Biochemist: Which surface of the target does this nanobody cover? The target is redox-active disulfide protein 2 from Planctomycetia: MAKIQVLGTGCSKCGYLLKNAEAVVEERQAGDTVEKVDDIMEVLEFNPSALPALAIDGKVVSVGTVPSPTEIHQLIDQSNQRENL

The starting nanobody is: QVQLQESGGGLVQPGGSLRLSCIASGRTSSLLFMGWFRQVPGKERTFVSGILRDDDSTYYVNSVKGRFTISRDRAKNTVYLQMNSLKPEDTAVYYCAAIDRINEDMYWGQGTQVTVSS

Predicted starting complex, target first:
Amino acid sequence: MAKIQVLGTGCSKCGYLLKNAEAVVEERQAGDTVEKVDDIMEVLEFNPSALPALAIDGKVVSVGTVPSPTEIHQLIDQSNQRENL
Amino acid sequence: QVQLQESGGGLVQPGGSLRLSCIASGRTSSLLFMGWFRQVPGKERTFVSGILRDDDSTYYVNSVKGRFTISRDRAKNTVYLQMNSLKPEDTAVYYCAAIDRINEDMYWGQGTQVTVSS
Repeated sequence: MAKIQVLGTGCSKCGYLLKNAEAVVEERQAGDTVEKVDDIMEVLEFNPSALPALAIDGKVVSVGTVPSPTEIHQLIDQSNQRENL
Repeated sequence: QVQLQESGGGLVQPGGSLRLSCIASGRTSSLLFMGWFRQVPGKERTFVSGILRDDDSTYYVNSVKGRFTISRDRAKNTVYLQMNSLKPEDTAVYYCAAIDRINEDMYWGQGTQVTVSS
């Protein structure tokens, strides 16, 4: 179960990223959650080097791109592997 | 397109002060945010301070609160970072950054070195 956070200030790229993350969460049916973080101060607290950004459980895993649903699946899988140690 | 140019870096003793400036040029009307990041060699670039253009709200990382003050000159599209009570851990390359509200592009300056050493 992962908390997925979409970081951005509401641009069109942020909207596409959110839609992709929502589709992945729906496909996985694993109890994952997606939230949008669009307040600039909250976004900056993640210390992203570019926007939009994707974080999983508070850790930034993608910046400056809109990962595909396939790439988001992989990012979630990679995050889960680290936590299984 | 937005261009950012920093100035004001240098060498200063602990407890000293420096004032950084960043001039923005180009298509600046859609900028939401201007601010400063810093980078120590071998580490990632981290947020220092910023200001929102709409209402001049200011933000600071905890380690600089009370020592650094961000301000801007609206007529000159310039942001200043007044750095007081400088410590050796403030040594870094300081980058001006800007964020465009419309397309969320982040723009970066070339960087200016700040060195705090006795």

Structural biologist: It covers a patch made of helices and neighbouring loops. The structures are computed, not measured, and so is every verdict on whether a mutation helps, harms or preserves binding. Numbering runs sequentially along each chain, without an antibody scheme.

Biochemist: What do the binder mutations L32I and F33V do in CDR1?

Structural biologist: The starting design has no reliable pose, so the old contacts are unknown. The pair brings a predicted gain and becomes the running best. V33 rests against target M41, while I32 only grazes target T9. A smaller side chain at 33 may let the surfaces meet, though the two effects can't be separated.

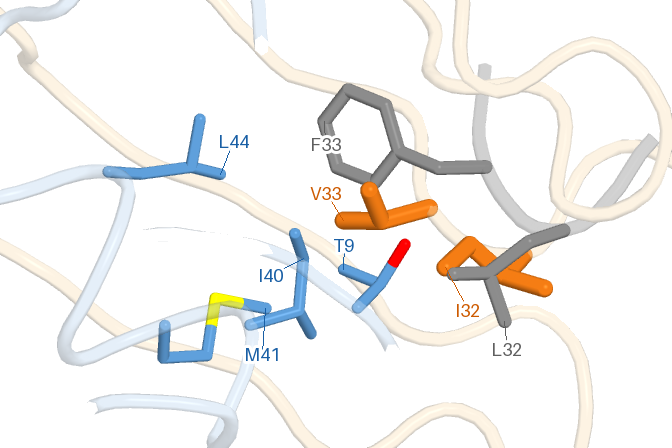
F33V and L32I, with old side chains in gray, new ones in orange, and target T9, I40, M41 and L44 in blue. Throughout, dashed lines are the polar contacts of just the one model drawn; the description keeps to bonds found in a majority of the models.

Biochemist: And E104M, in CDR3?

Structural biologist: E104 lies against target C11. The modelled interaction gets stronger, so this mutation is carried forward too. M104 keeps that contact and adds target L51. A flexible, uncharged side chain probably suits these nonpolar neighbours better than a carboxylate, which is costly to bury.

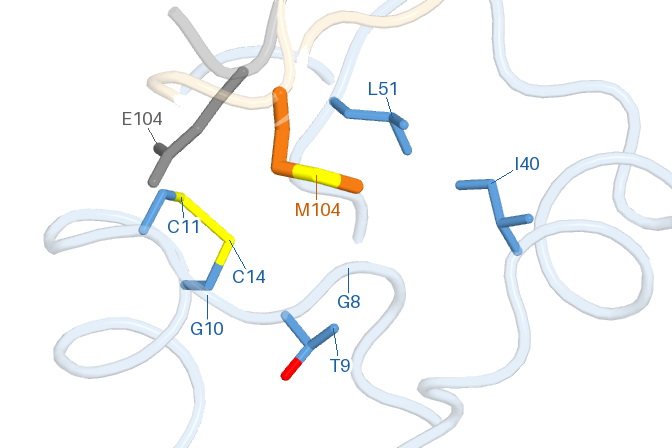
E104M with target residues including C11, C14 and L51.

Biochemist: What about L52Q in CDR2 with I99L in CDR3?

Structural biologist: L52 touches target M41, and I99 meets target I40, L44 and L51. This mutant scores far below the running best. Q52 shifts to I40, and L99 keeps I40 and L51. Binder V33 loses a contact with L44, and binder W108 loses its packing and backbone hydrogen bond with target S49. The wider interface seems to be disturbed.

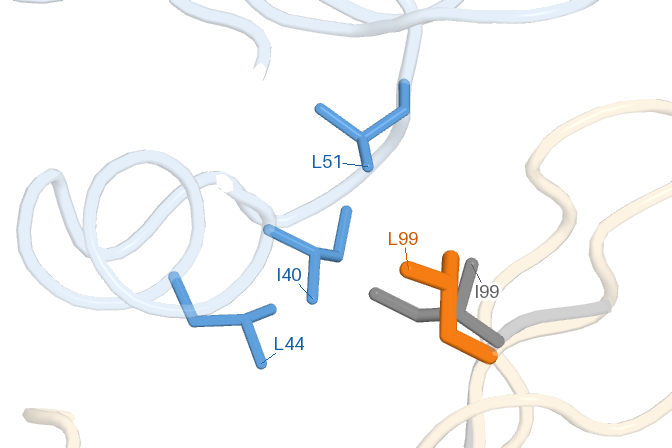
I99L with target I40, L44 and L51.

Biochemist: How does V33L fare with Y59K in CDR2?

Structural biologist: V33 sits against target M41 and L44, and Y59 against M41. The result is a predicted loss, even though L33 adds target I40 and K59 forms a salt bridge with target E45. Binder M106 and W108 stop packing against target P48 and S49, respectively, which may outweigh those additions.

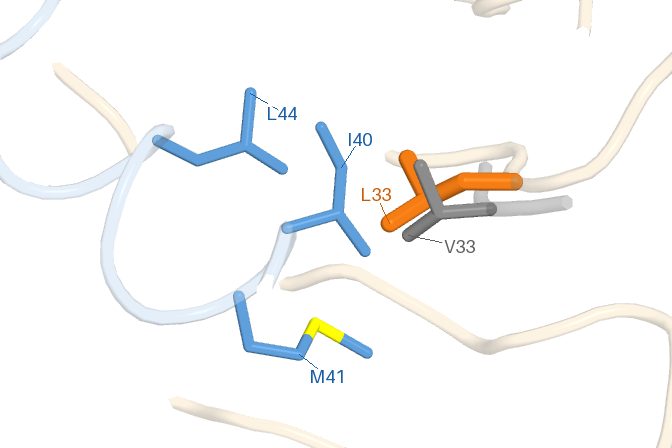
V33L with target I40, M41 and L44.

Biochemist: What happens with I51Q and M106Y?

Structural biologist: I51 in CDR2 brushes target M41, while M106 in CDR3 nestles against target P48, A50 and L51. The pair is predicted to be strongly deleterious, and no dependable pose emerges. Tyrosine may fit that target loop poorly, or glutamine may unsettle CDR2.

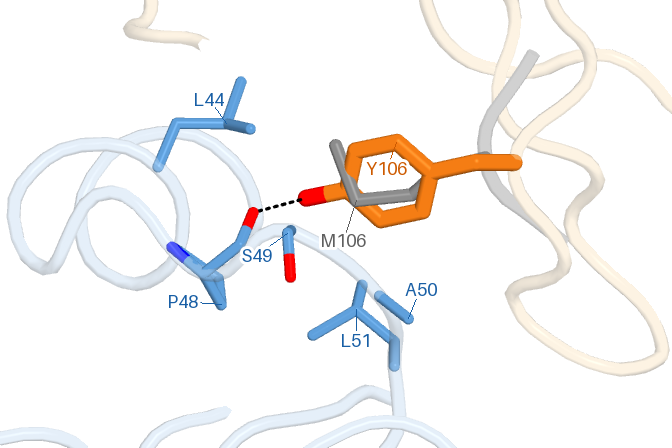
M106Y with target L44, P48, S49, A50 and L51.

Biochemist: And V33M with I99V?

Structural biologist: V33 contacts target M41 and L44, and I99 spans target I40, L44 and L51. The modelled interaction gets much weaker. M33 keeps only L44 and V99 only L51, although binder M104 picks up target G8. Thinning the helix contacts from both positions at once may be too costly.

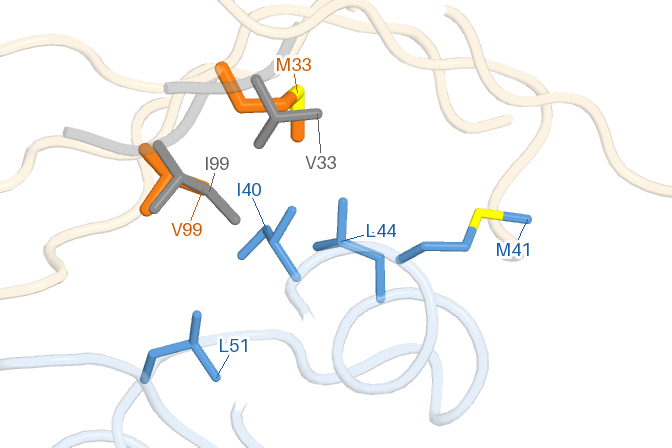
V33M and I99V with target I40, M41, L44 and L51.

Biochemist: What do V33I and Y59I give?

Structural biologist: Both old residues touch target M41, and V33 also reaches target L44. There is a large predicted loss, and the binder can't be placed with confidence. Both replacements are hydrophobic, which suggests that shape matters too.

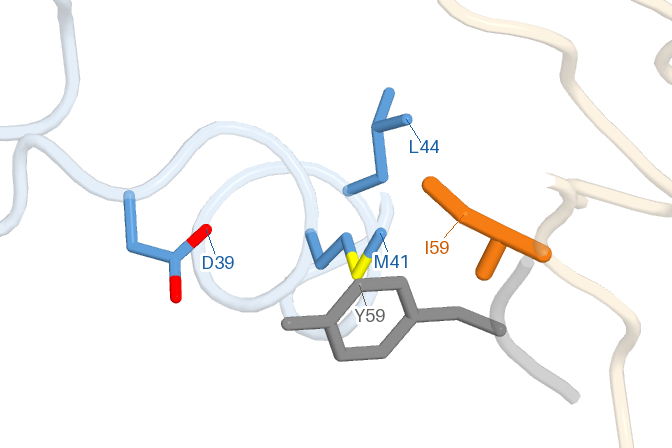
Y59I with target D39, M41 and L44.

Biochemist: How about Y59W with I99P?

Structural biologist: Y59 leans on target M41, and I99 on target I40, L44 and L51. The mutant scores far below the running best. W59 keeps M41 and hydrogen-bonds to target E45, but P99 retains only I40, and binder M106 trades target P48 for L44. Proline restricts the backbone and may reshape CDR3, though tryptophan could contribute to the loss.

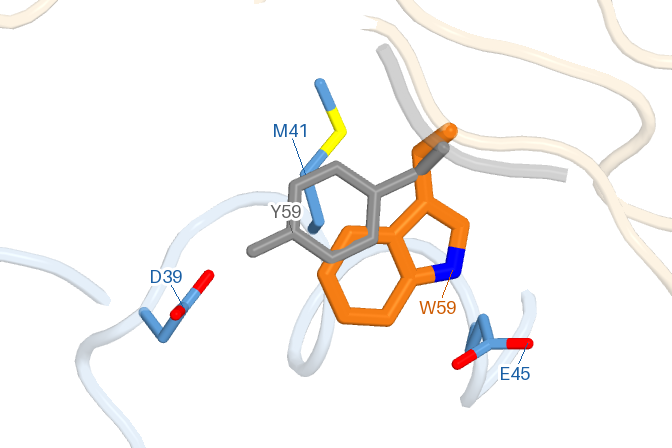
Y59W with target D39, M41 and E45.

Biochemist: And Y59L with M104H?

Structural biologist: Y59 meets target M41, while M104 covers target C11 and L51. Predicted binding falls sharply, leaving no trustworthy pose. Histidine is more polar and less flexible than methionine and may suit that patch badly, but removing the ring at 59 could also matter.

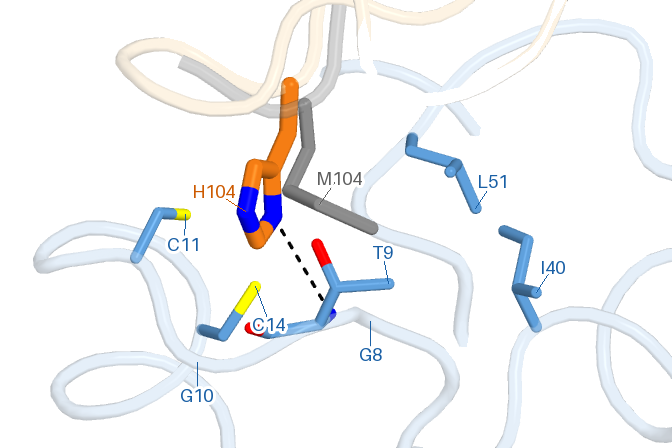
M104H with target residues including G8, C11 and L51.

Biochemist: What does R101L do by itself?

Structural biologist: R101, in CDR3, only skims target G10. The mutation is predicted to be deleterious. L101 finds no consistent partner, and binder M106 loses target P48, so the effect may be indirect, through the shape of CDR3.

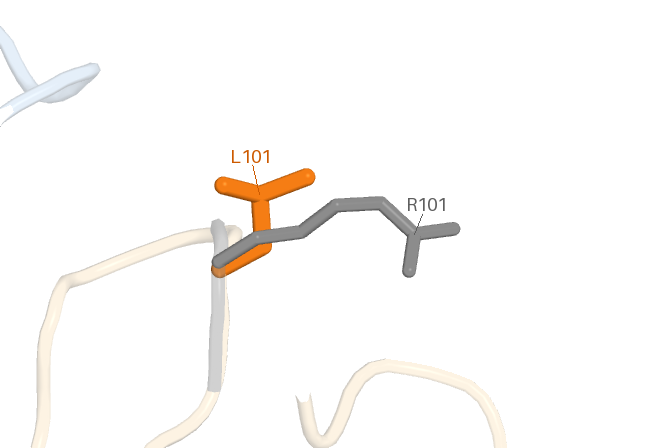
R101L, with no target residue close enough to be drawn.

Biochemist: What about V33F with S57F?

Structural biologist: V33 lies against target M41 and L44, while S57 in CDR2 hardly reaches M41. The modelled interaction becomes far weaker, with no settled pose. Crowding is plausible, and would agree with the earlier gain when F33 is replaced, though neither mutant isolates that position.

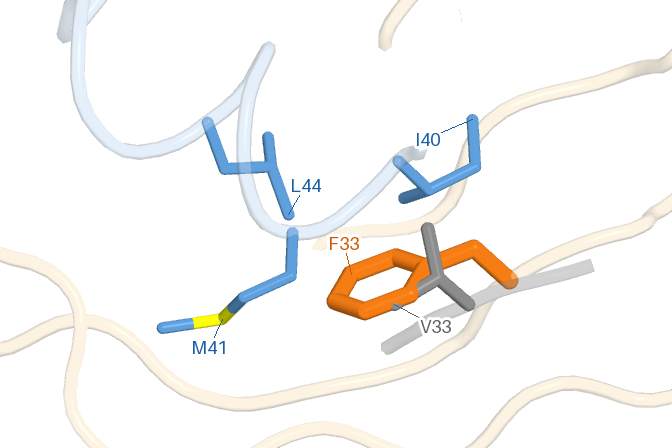
V33F with target I40, M41 and L44.

Biochemist: And I99F alone?

Structural biologist: I99 touches target I40, L44 and L51. This single mutation causes a large predicted loss, and the pose becomes uncertain. The site is hydrophobic, but probably lacks room for a rigid aromatic ring.

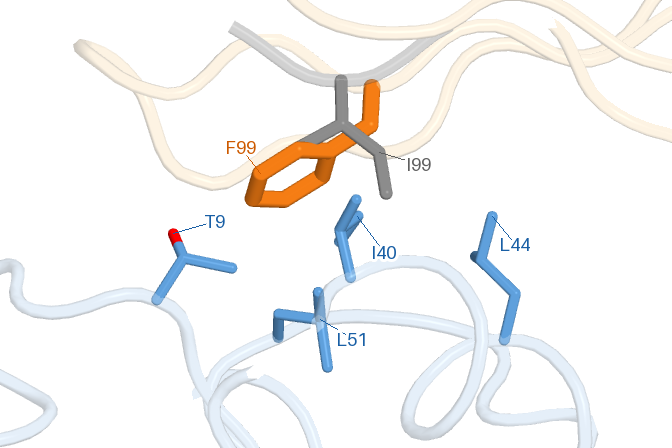
I99F with target T9, I40, L44 and L51.

Biochemist: How do G50F and I102F fare?

Structural biologist: G50 in CDR2 has marginal contact with target M41, as I102 in CDR3 does with target G10 and C11. The mutant scores far below the running best and has no reliable placement. A ring in place of glycine could cause clashes, but there are no new contacts to confirm that.

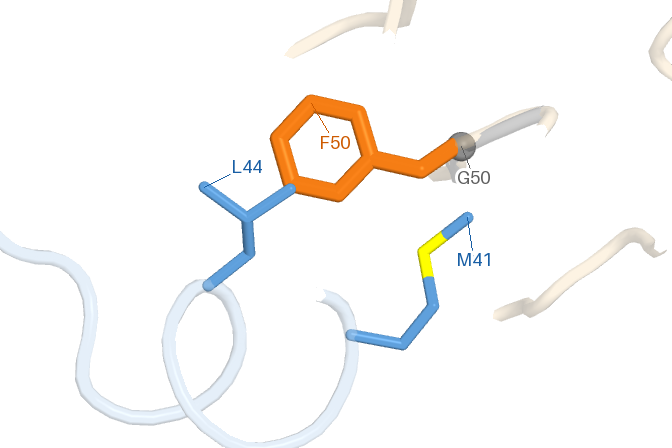
G50F laid onto the earlier design's pose, with target M41 and L44.

Biochemist: What about L52V with N103W?

Structural biologist: L52 rests on target M41, and N103 in CDR3 grazes target C11. Together the mutations are predicted to be highly deleterious, with no convincing pose. Valine may be too short to reach M41, or tryptophan too bulky for its position.

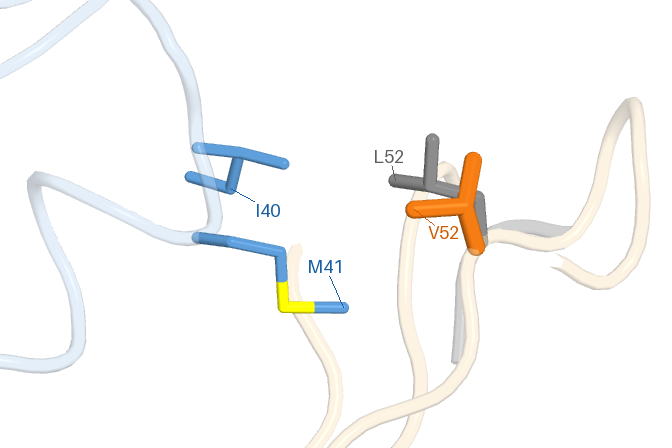
L52V with target I40 and M41.

Biochemist: And V33A with I99Y?

Structural biologist: V33 meets target M41 and L44, and I99 meets target I40, L44 and L51. The predicted loss is large, and the binder's position is unresolved. Tyrosine may crowd position 99 as phenylalanine seems to, while alanine may leave a gap at 33.

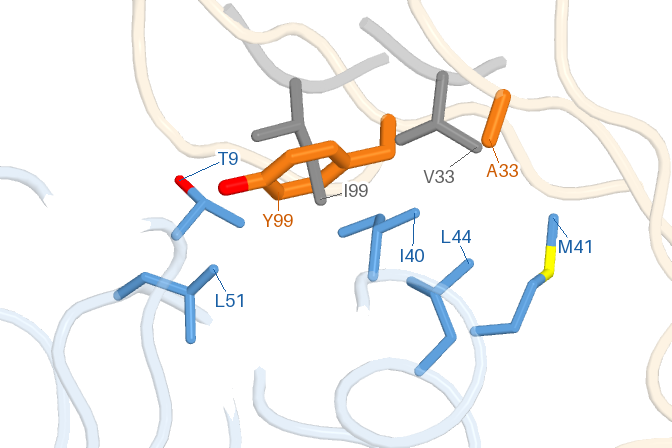
I99Y and V33A with target T9, I40, M41, L44 and L51.

Biochemist: What do I32L and N103T do?

Structural biologist: In the running best, I32 lies against target I40, and N103 brushes target C11. The modelled interaction gets stronger, and both mutations are kept. L32 and T103 make the same contacts as before, so contacts don't explain the gain. Since this restores the starting leucine, isoleucine at 32 appears dispensable.

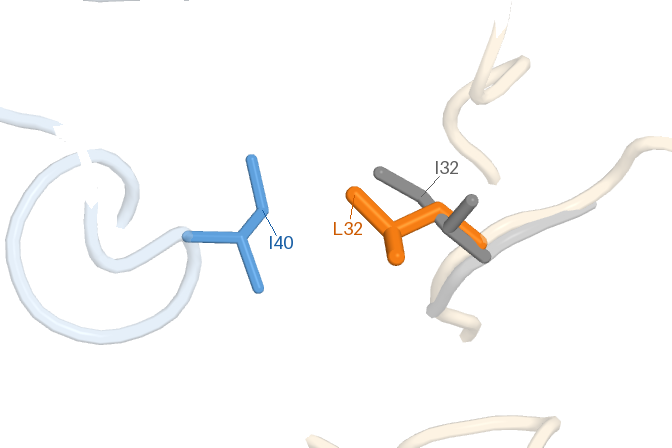
I32L with target I40.

Biochemist: How about I99V with I102Y?

Structural biologist: I99 contacts target I40, L44 and L51, while I102 just reaches target C11. This mutant scores above the running best and replaces it. V99 keeps only L51 and Y102 still only skims C11, so the contacts offer no clear reason. I99V also appears in the large loss with V33M, suggesting that the accompanying residues matter.

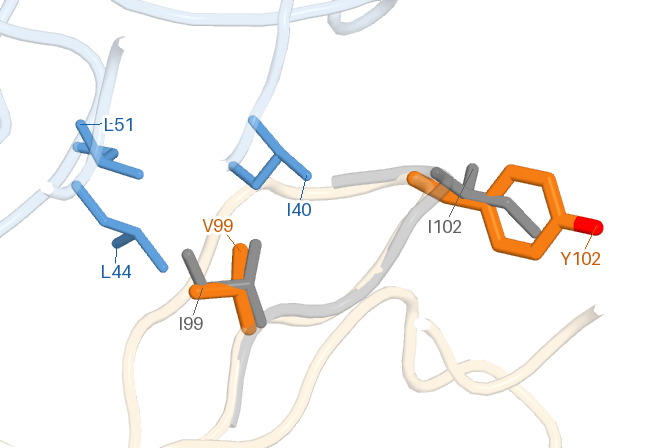
I99V and I102Y with target I40, L44 and L51.

Biochemist: Which design is best overall?

Structural biologist: That one, carrying F33V, I99V, I102Y, N103T and E104M. It scores far above the start, and its interface is predicted with confidence. Its sequence is: QVQLQESGGGLVQPGGSLRLSCIASGRTSSLLVMGWFRQVPGKERTFVSGILRDDDSTYYVNSVKGRFTISRDRAKNTVYLQMNSLKPEDTAVYYCAAVDRYTMDMYWGQGTQVTVSS

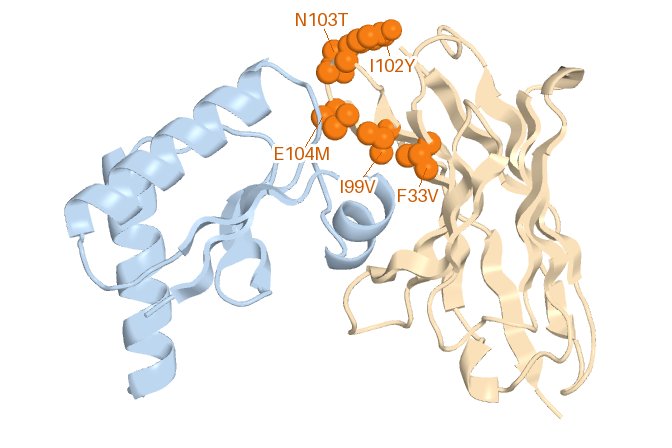
The final complex, with the target in pale blue, the binder in pale orange, and side chains that differ from the start as orange spheres.

Biochemist: So what does this target want from a binder?

Structural biologist: The predictions favor well-fitted hydrophobic side chains over the target's helical I40, M41 and L44, supplied by binder L32, V33 and L52 and framework F37 and F47. Binder Y59 adds a ring against M41 and a hydrogen bond to target E45.

On the target's loops, they favor flexible, nonpolar methionines. Binder M104, the only gain traced to a single mutation, covers target G8, T9, C11 and L51, while binder M106 covers target P48, A50 and L51. Binder W108 hydrogen-bonds to the backbone of target S49, and the backbone of binder F47 to target N47.

Compact, branched residues do best at two binder positions: valine at 33, and isoleucine or, in the final setting, valine at 99. The predictions argue against aromatics at 99, glutamate at 104 and leucine in place of R101. Every mutant that replaces V33, L52 or Y59 also fares worse, though always with a second mutation present. A new salt bridge or hydrogen bond is not expected to be enough when packing is lost elsewhere.